# Substitutions in a nanobody directed at a PhnB-like domain-containing protein

The starting design is a 117-residue nanobody (VHH), modelled against a PhnB-like domain-containing protein with all three complementarity-determining regions (CDRs) and part of its framework in contact.

Target sequence: MPVTLNPYLNFRGTAREALEFYHAIFGGTLNISTFADFQASESPADADLVMHGQIDGADGLTIMAADVPAHMEYHGISGVSVSISGDDDAVIRGYWNGLSDGATVLQPLEVAPWGDAFGMLLDRFGASWLVNISGTAA

Starting nanobody: QVQLVESGGGLVQPGGSLRLSCAASRSLSSFAAVGWYRQAPGKERESVASHFVLGFNYYADSVKGRFTISRDNAKNTVYLQMNSLKPEDTAVYYCTTMDKRTLVQSWGQGTQVTVSS

Structure prediction before any mutation:
């Protein structure tokens, strides 16, 4: 099995909503298991929390997420950004447009003089995203 | 597929201890959850203890304070330390894992634990 690298995003109770939001943007297969599915909830309030969820998109576009249960420390998502890069302008702008819904745009996705575009946002679930679209030759 | 092989079951008197082992055919890091279930004759299979990818444990109320789940990543092995055993702990104990990517749950063949005088 090949080595993979992907984000694992931790939430306090919003992991399902976040995964559904990302799934609508990135497509692919969404799988979610709750603590109740593994018969492992400490209380009724934890039963529907996401024990593990995953989006498997095209060509290694994988996002994992879970909810941190109430008895565990949670510090938010900070000091990390998820980076999307490539040269397919239409696809990547589609991702940017989807992620922008409810987001704080830190730097608008703008085309530089040599063809690359770059943008930064904080999405409505607190995850930070960087987007780069490589320019075509000439 | 994941192969899970349990060992360490047996006959023990009330108040005794046993340690169950579960050897996995893959790295434990490939699982979103690992755990132990048990099934007594004529009963439904029930969750006993679990360890999750975020690093916390779950224990059924009936075993809290008496049972401890642990793991050895170098040996791809999950353990269940069972202390202060009671006759109601008599069951077949199954190791289980959930694959991180597919969420498919895999099971061992089980090991018998019998607690009686």
């Amino acid at each position: 099995m090949p080595v993979t690298l992907n984000p694992y995003l931790n939430f306090r109770g919003t992991a399902r909503e976040a995964l559904e939001f990302y799934h609508a943007i990135f497509g692919g297969t969404l799988n979610i298991s709750t603590f109740a599915d593994f018969q492992a909830s400490e209380s009724p309030a934890d039963a529907d929390l996401v024990m593990h969820g995953q989006i498997d998109g095209a060509d290694g576009l994988t996002i994992m997420a879970a909810d941190v249960p109430a008895h565990m420390e949670y510090h938010g998502i900070s000091g990390v950004s998820v980076s999307i890069s490539g040269d397919d302008d239409a696809v990547i702008r589609g991702y940017w447009n989807g992620l922008s819904d409810g987001a704080t745009v830190l730097q608008p996705l703008e085309v530089a003089p040599w063809g690359d575009a770059f943008g930064m946002l904080l999405d409505r679930f607190g995850a930070s995203w960087l987007v780069n679209i490589s320019g075509t030759a000439a | 597929q994941v192969q899970l092989v349990e060992s360490g079951g047996g006959l023990v008197q009330p108040g005794g201890s046993l340690r169950l082992s579960c050897a996995a055919s893959r790295s434990l890091s490939s699982f979103a959850a690992v755990g132990w279930y048990r099934q007594a004759p004529g009963k439904e299979r029930e969750s006993v203890a679990s360890h999750f990818v975020l690093g916390f444990n779950y224990y059924a109320d009936s075993v809290k304070g008496r049972f401890t789940i642990s793991r050895d990543n170098a040996k791809n092995t999950v353990y269940l330390q069972m202390n202060s055993l009671k006759p109601e702990d008599t069951a077949v104990y199954y190791c289980t894992t959930m694959d991180k990517r597919t969420l498919v749950q895999s099971w061992g063949q089980g090991t018998q634990v019998t607690v009686s005088s």

Residues are numbered sequentially along each chain, without an antibody numbering scheme. The target's helical Phe38 is surrounded by binder residues, including Ala33, Ser50, Phe52 and Met98. CDR3 lies against the target strands bearing Asn31 to Ser33 and Met51 to Gln54, while CDR2 reaches the target loops around Ala40 and Pro69. All structures and binding effects here are computed estimates that only experiments could confirm. Each trial modifies the parent sequence, meaning the best design up to that point.

Trial 1. With threonine in place of Ser50 and asparagine in place of Phe52, both in CDR2, the nanobody is predicted to bind far worse. In the parent, both positions touch target Phe38, and Phe52 also meets target Phe35, Ala40 and Met51. The variant has no reliable modelled pose, but a small polar amide is plausibly a poor match for this hydrophobic patch.

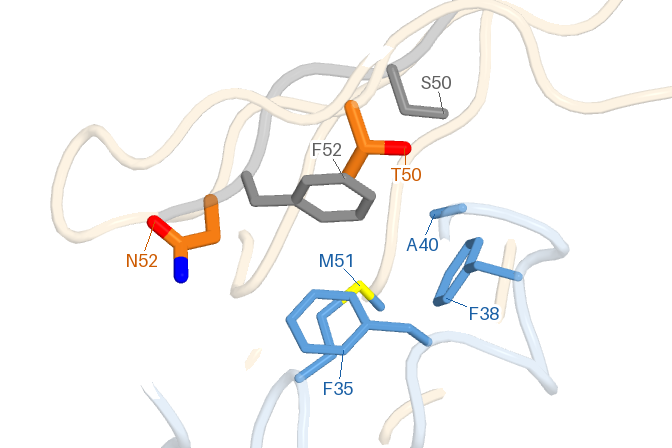
Asparagine in place of Phe52 and threonine in place of Ser50 near target Phe35, Phe38 and Met51, with old side chains gray, new ones orange and target residues blue. In every panel, a dashed line is a polar contact in that particular model; the description keeps to bonds found in a majority of the models.

Trial 2. Leucine in place of Lys100 and glycine in place of Leu103, both in CDR3, leave predicted binding about the same. Leu100 keeps the lysine's backbone hydrogen bond to target His52 and its packing against target His52 and Met64. Gly103 only grazes target Ser33, whereas leucine covered target Asn31 to Ser33 and His52. The contacts do not explain why this loss is tolerated, and the parent sequence stays.

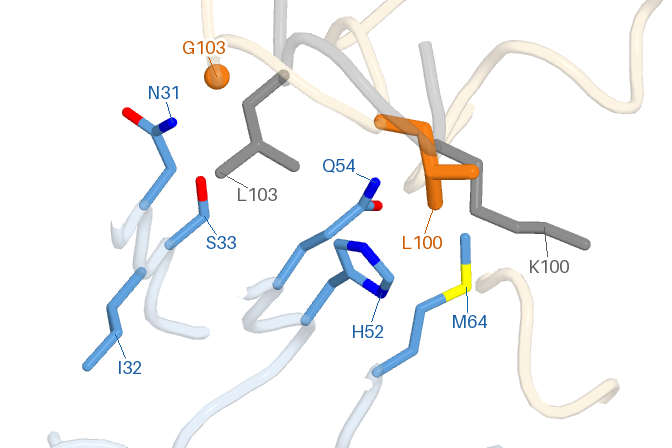
Leucine in place of Lys100 and glycine in place of Leu103, with target Asn31, Ser33, His52 and Met64.

Trial 3. Tyrosine in place of Phe56 in CDR2, together with serine in place of Arg101 in CDR3, comes out ahead in the prediction. Tyr56 stays against target Pro69 and Met72 but leaves target Phe35 and His71. Ser101 trades a salt bridge with target Asp56 for a hydrogen bond, and its backbone bonds to target Asn31. These bonds may outweigh the lost packing, although the two effects cannot be separated. Both substitutions enter the parent sequence.

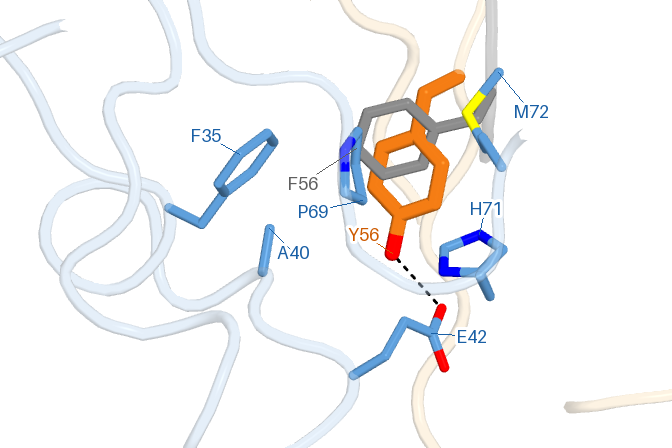
Tyrosine in place of Phe56, with target Phe35, Pro69, His71 and Met72.

Trial 4. A CDR2 variant with leucine in place of Tyr58 and arginine in place of Tyr59 underperforms in silico. Leu58 still lies against target Ala40 and Ser41 and also reaches target Glu42, while Arg59 loses the tyrosine's faint contact with that glutamate. Binder Ser101 loses its bond to target Asp56. That indirect loss, or the removal of aromatic surface beside the loop, may be responsible.

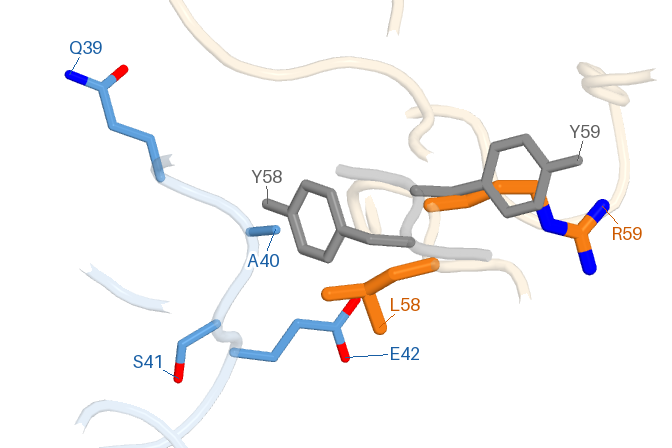
Leucine in place of Tyr58 and arginine in place of Tyr59, beside target Gln39 to Glu42.

Trial 5. Lysine in place of Ala33 in CDR1 and tryptophan in place of Tyr58 are together predicted to weaken binding sharply. No dependable pose emerges. Ala33 sits against target Phe38 and Met51, where a long, charged side chain probably fits badly, though the larger ring beside target Ala40 and Ser41 could also contribute.

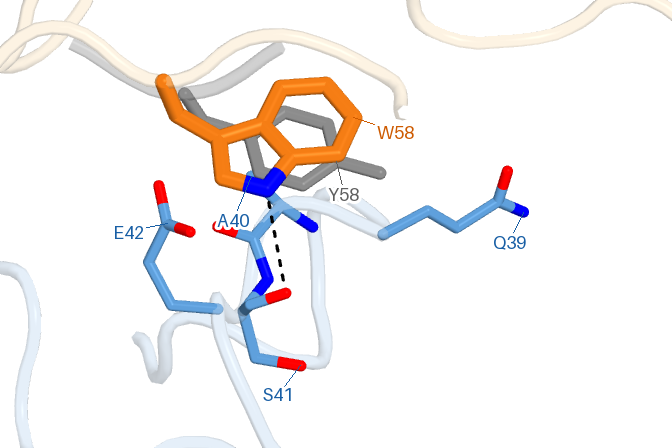
Tryptophan in place of Tyr58, beside target Gln39 to Glu42.

Trial 6. With leucine in place of Ser101 and valine in place of Thr102 in CDR3, the design comes out behind in the prediction. The serine's hydrogen bonds to target Asn31 and Asp56 give way to a glancing contact with target Gln54, and Val102 finds no lasting partner. Binder Lys100 also loses its backbone bond to target His52, suggesting that the pair disturbs how CDR3 sits on the strands.

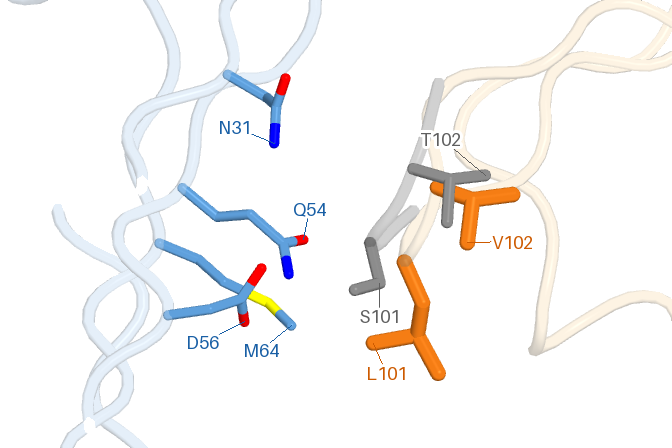
Leucine in place of Ser101 and valine in place of Thr102, with target Asn31, Gln54 and Asp56.

Trial 7. Phenylalanine in place of Tyr56 and leucine in place of Lys100 give a design that is predicted to bind worse. Phe56 keeps target Pro69 and Met72 and regains target Phe35, and Leu100 reproduces the lysine's contacts. The cost may lie at binder Ser101, which loses its hydrogen bonds to target Asn31 and Asp56 with little to compensate.

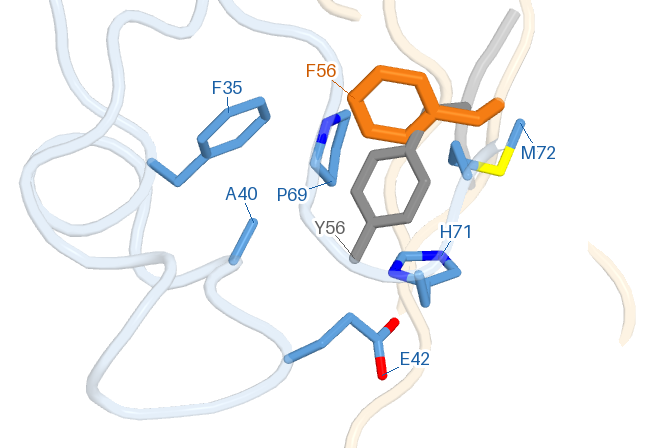
Phenylalanine in place of Tyr56, with target Phe35, Pro69 and Met72.

Trial 8. Leucine in place of Lys100, combined with phenylalanine in place of Leu103, outperforms the parent sequence in silico. Position 100 keeps its contacts, while Phe103 extends beyond target Asn31 to Ser33 onto target His52, Gly53 and Gln54. Binder Ser101 again loses its hydrogen bonds, but binder Ser47 gains a backbone bond to target Gln39, and binder Met98 meets target Met51 and His52. A flat ring spanning both strands is a plausible source of the gain, though it is not tested alone. Both substitutions are carried forward.

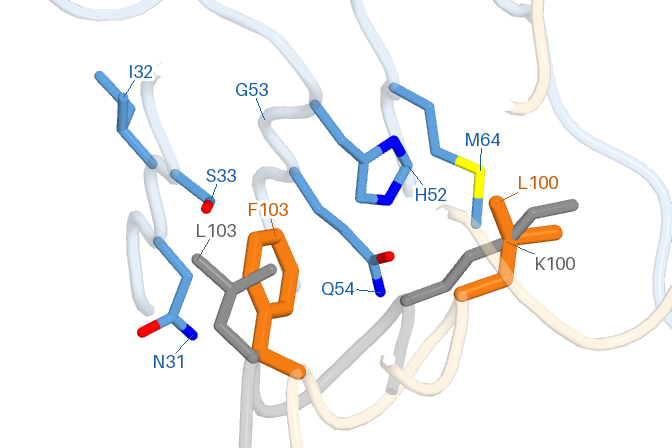
Phenylalanine in place of Leu103 and leucine in place of Lys100, with target Asn31 to Ser33, His52 to Gln54 and Met64.

Trial 9. A design with glutamate in place of Ala32 in CDR1 and phenylalanine in place of Leu54 in CDR2 comes out far behind in the prediction. It cannot be placed on the target with confidence. In the parent, Ala32 abuts target His52, and Leu54 rests on target Tyr8, Asn10 and Ala66. Either larger side chain might crowd its site, and the glutamate might also bury a charge.

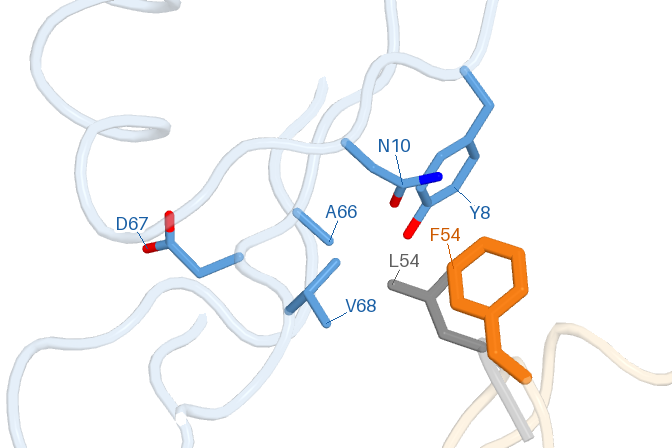
Phenylalanine in place of Leu54, with target Tyr8, Asn10 and Ala66.

Trial 10. Asparagine in place of Leu100 is predicted to weaken binding. The backbone bond and packing with target His52 survive, but contact with target Met64 disappears, as does the bond from the backbone of binder Ser47 to target Gln39. The short polar side chain probably covers this surface less well than leucine.

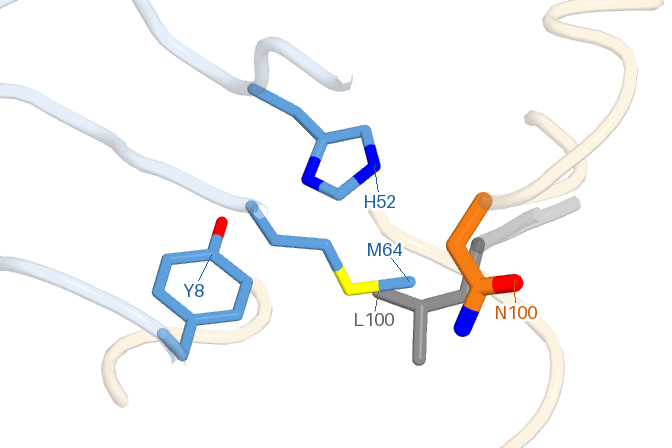
Asparagine in place of Leu100, with target Tyr8, His52 and Met64.

Trial 11. With phenylalanine in place of Ser50, the nanobody is predicted to bind better. Both side chains touch target Phe38, but the ring presumably buries more of it through aromatic packing. Nearby, target Met51 gains contact with binder Ala32 while losing binder Ala33 and Met98, and binder Leu54 reaches target Val68. Phe50 joins the parent sequence.

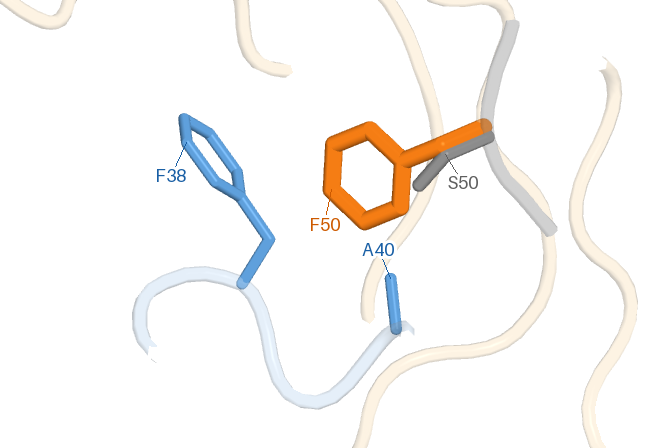
Phenylalanine in place of Ser50, with target Phe38 and Ala40.

Trial 12. The combination of glutamate in place of Phe50 and tyrosine in place of Phe103 underperforms by a wide margin in silico. Its pose is too uncertain to assign contacts. A carboxylate against target Phe38 is likely to be unfavorable, although an added hydroxyl over the target strands may also play a part.

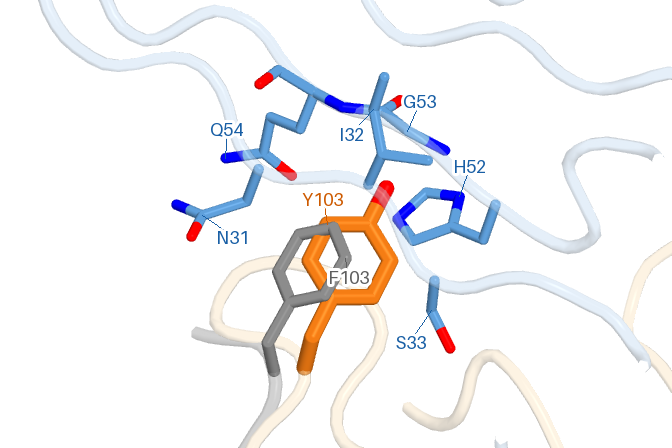
Tyrosine in place of Phe103, with the variant laid onto the parent's pose beside target Asn31 to Ser33 and His52 to Gln54.

Trial 13. Leucine in place of Phe50 and valine in place of Phe103 together come out behind in the prediction. Leu50 still meets target Phe38, but Val103 retains only target Asn31 from the ring's footprint across both strands. The reduced coverage is a likely cause, and losing the ring at position 50 may add to it.

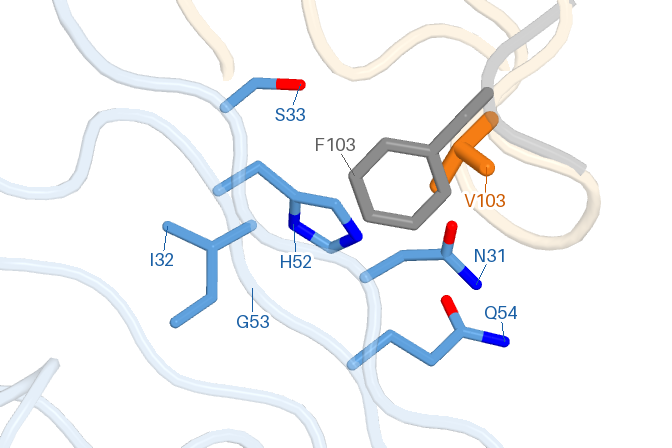
Valine in place of Phe103, with target Asn31 to Ser33 and His52 to Gln54.

Trial 14. Glutamine in place of Leu100 and isoleucine in place of Ser101 come out roughly level with the parent sequence in the prediction. Gln100 loses target Met64, but the backbone hydrogen bonds from position 100 to target His52 and from position 101 to target Gln54 persist. Such bonds need no particular side chain, which may explain the tolerance, though the contacts do not show why this pair fares better than Asn100. Neither substitution is kept.

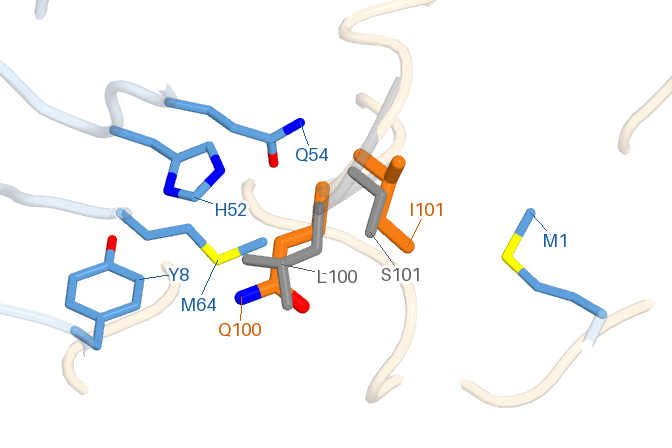
Glutamine in place of Leu100 and isoleucine in place of Ser101, with target His52, Gln54 and Met64.

Trial 15. Tryptophan in place of Tyr56 makes little difference to predicted binding. In this parent, Tyr56 touches target Phe35, Pro69, His71 and Met72 and hydrogen-bonds to target Glu42. Trp56 contacts only target Val68, Pro69 and Met72, and binder Leu54 loses target Asn10 and Val68. The larger ring's surface may offset these losses. The parent sequence retains tyrosine.

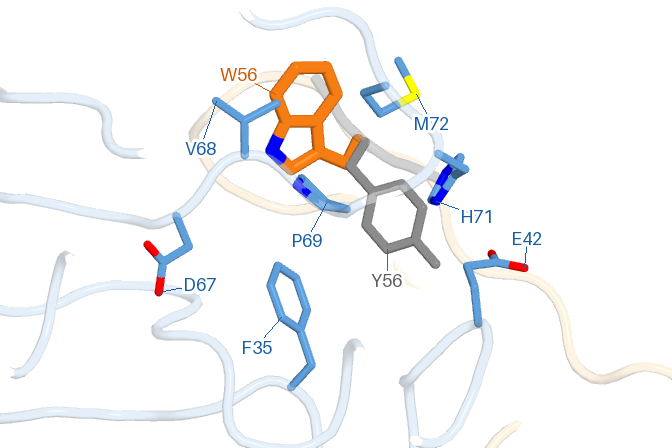
Tryptophan in place of Tyr56, with target Glu42, Val68, Pro69 and Met72.

Trial 16. With alanine in place of Phe50 and leucine in place of Phe103, the design is predicted to bind far worse. Ala50 still touches target Phe38 but offers only a methyl group, and Leu103 no longer reaches target Gly53 and Gln54. Binder Tyr56 also loses its bond to target Glu42. Removing both rings probably costs more buried surface than the new contacts of binder Ala33, Tyr37 and Thr96 restore.

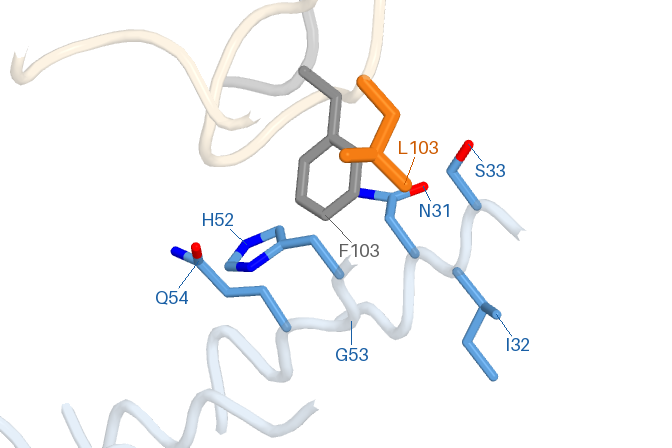
Leucine in place of Phe103, with target Asn31 to Ser33 and His52 to Gln54.

The best design overall comes from trial 11 and differs from the start by Phe50, Tyr56, Leu100, Ser101 and Phe103. It is predicted to bind far better than the starting nanobody, with a confidently modelled interface.

Final nanobody: QVQLVESGGGLVQPGGSLRLSCAASRSLSSFAAVGWYRQAPGKERESVAFHFVLGYNYYADSVKGRFTISRDNAKNTVYLQMNSLKPEDTAVYYCTTMDLSTFVQSWGQGTQVTVSS

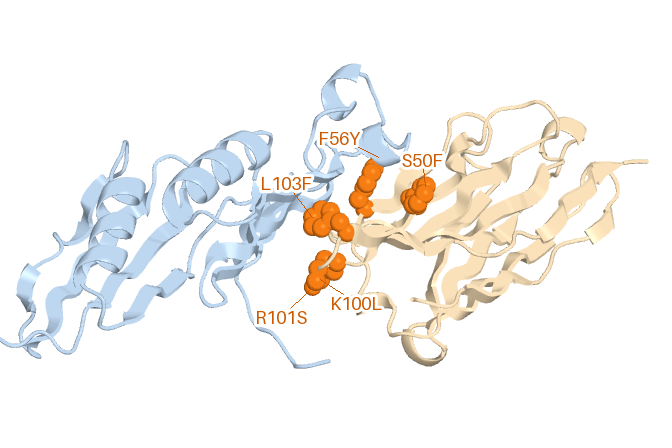
The final complex, with the target pale blue, the binder pale orange and the side chains that differ from the start as orange spheres.

Against this target, the predictions favor aromatic coverage of two surfaces. Binder Phe50 and Phe52 engage the hydrophobic patch around target Phe38, and binder Phe103 spans the target strands at Asn31 to Ser33 and His52 to Gln54. Of these rings, only Phe50 has its benefit isolated by a single substitution. Binder position 56 accepts tyrosine or tryptophan against target Pro69 and Met72. Binder positions 100 and 101 supply backbone hydrogen bonds and allow some variety, with leucine favored over asparagine at 100. In the framework, Tyr37, Ser47 and Lys64 add polar links to target Phe38, Gln39 and Glu42, respectively.

The paired substitutions suggest, less directly, what to avoid in the binder. The predictions disfavor large charged residues at 32 and 33, a charge at 50, a small polar residue at 52, extra bulk at 54, and shrinking 50 and 103 together. They also favor keeping Tyr58 along the target loop at Gln39 to Ser41.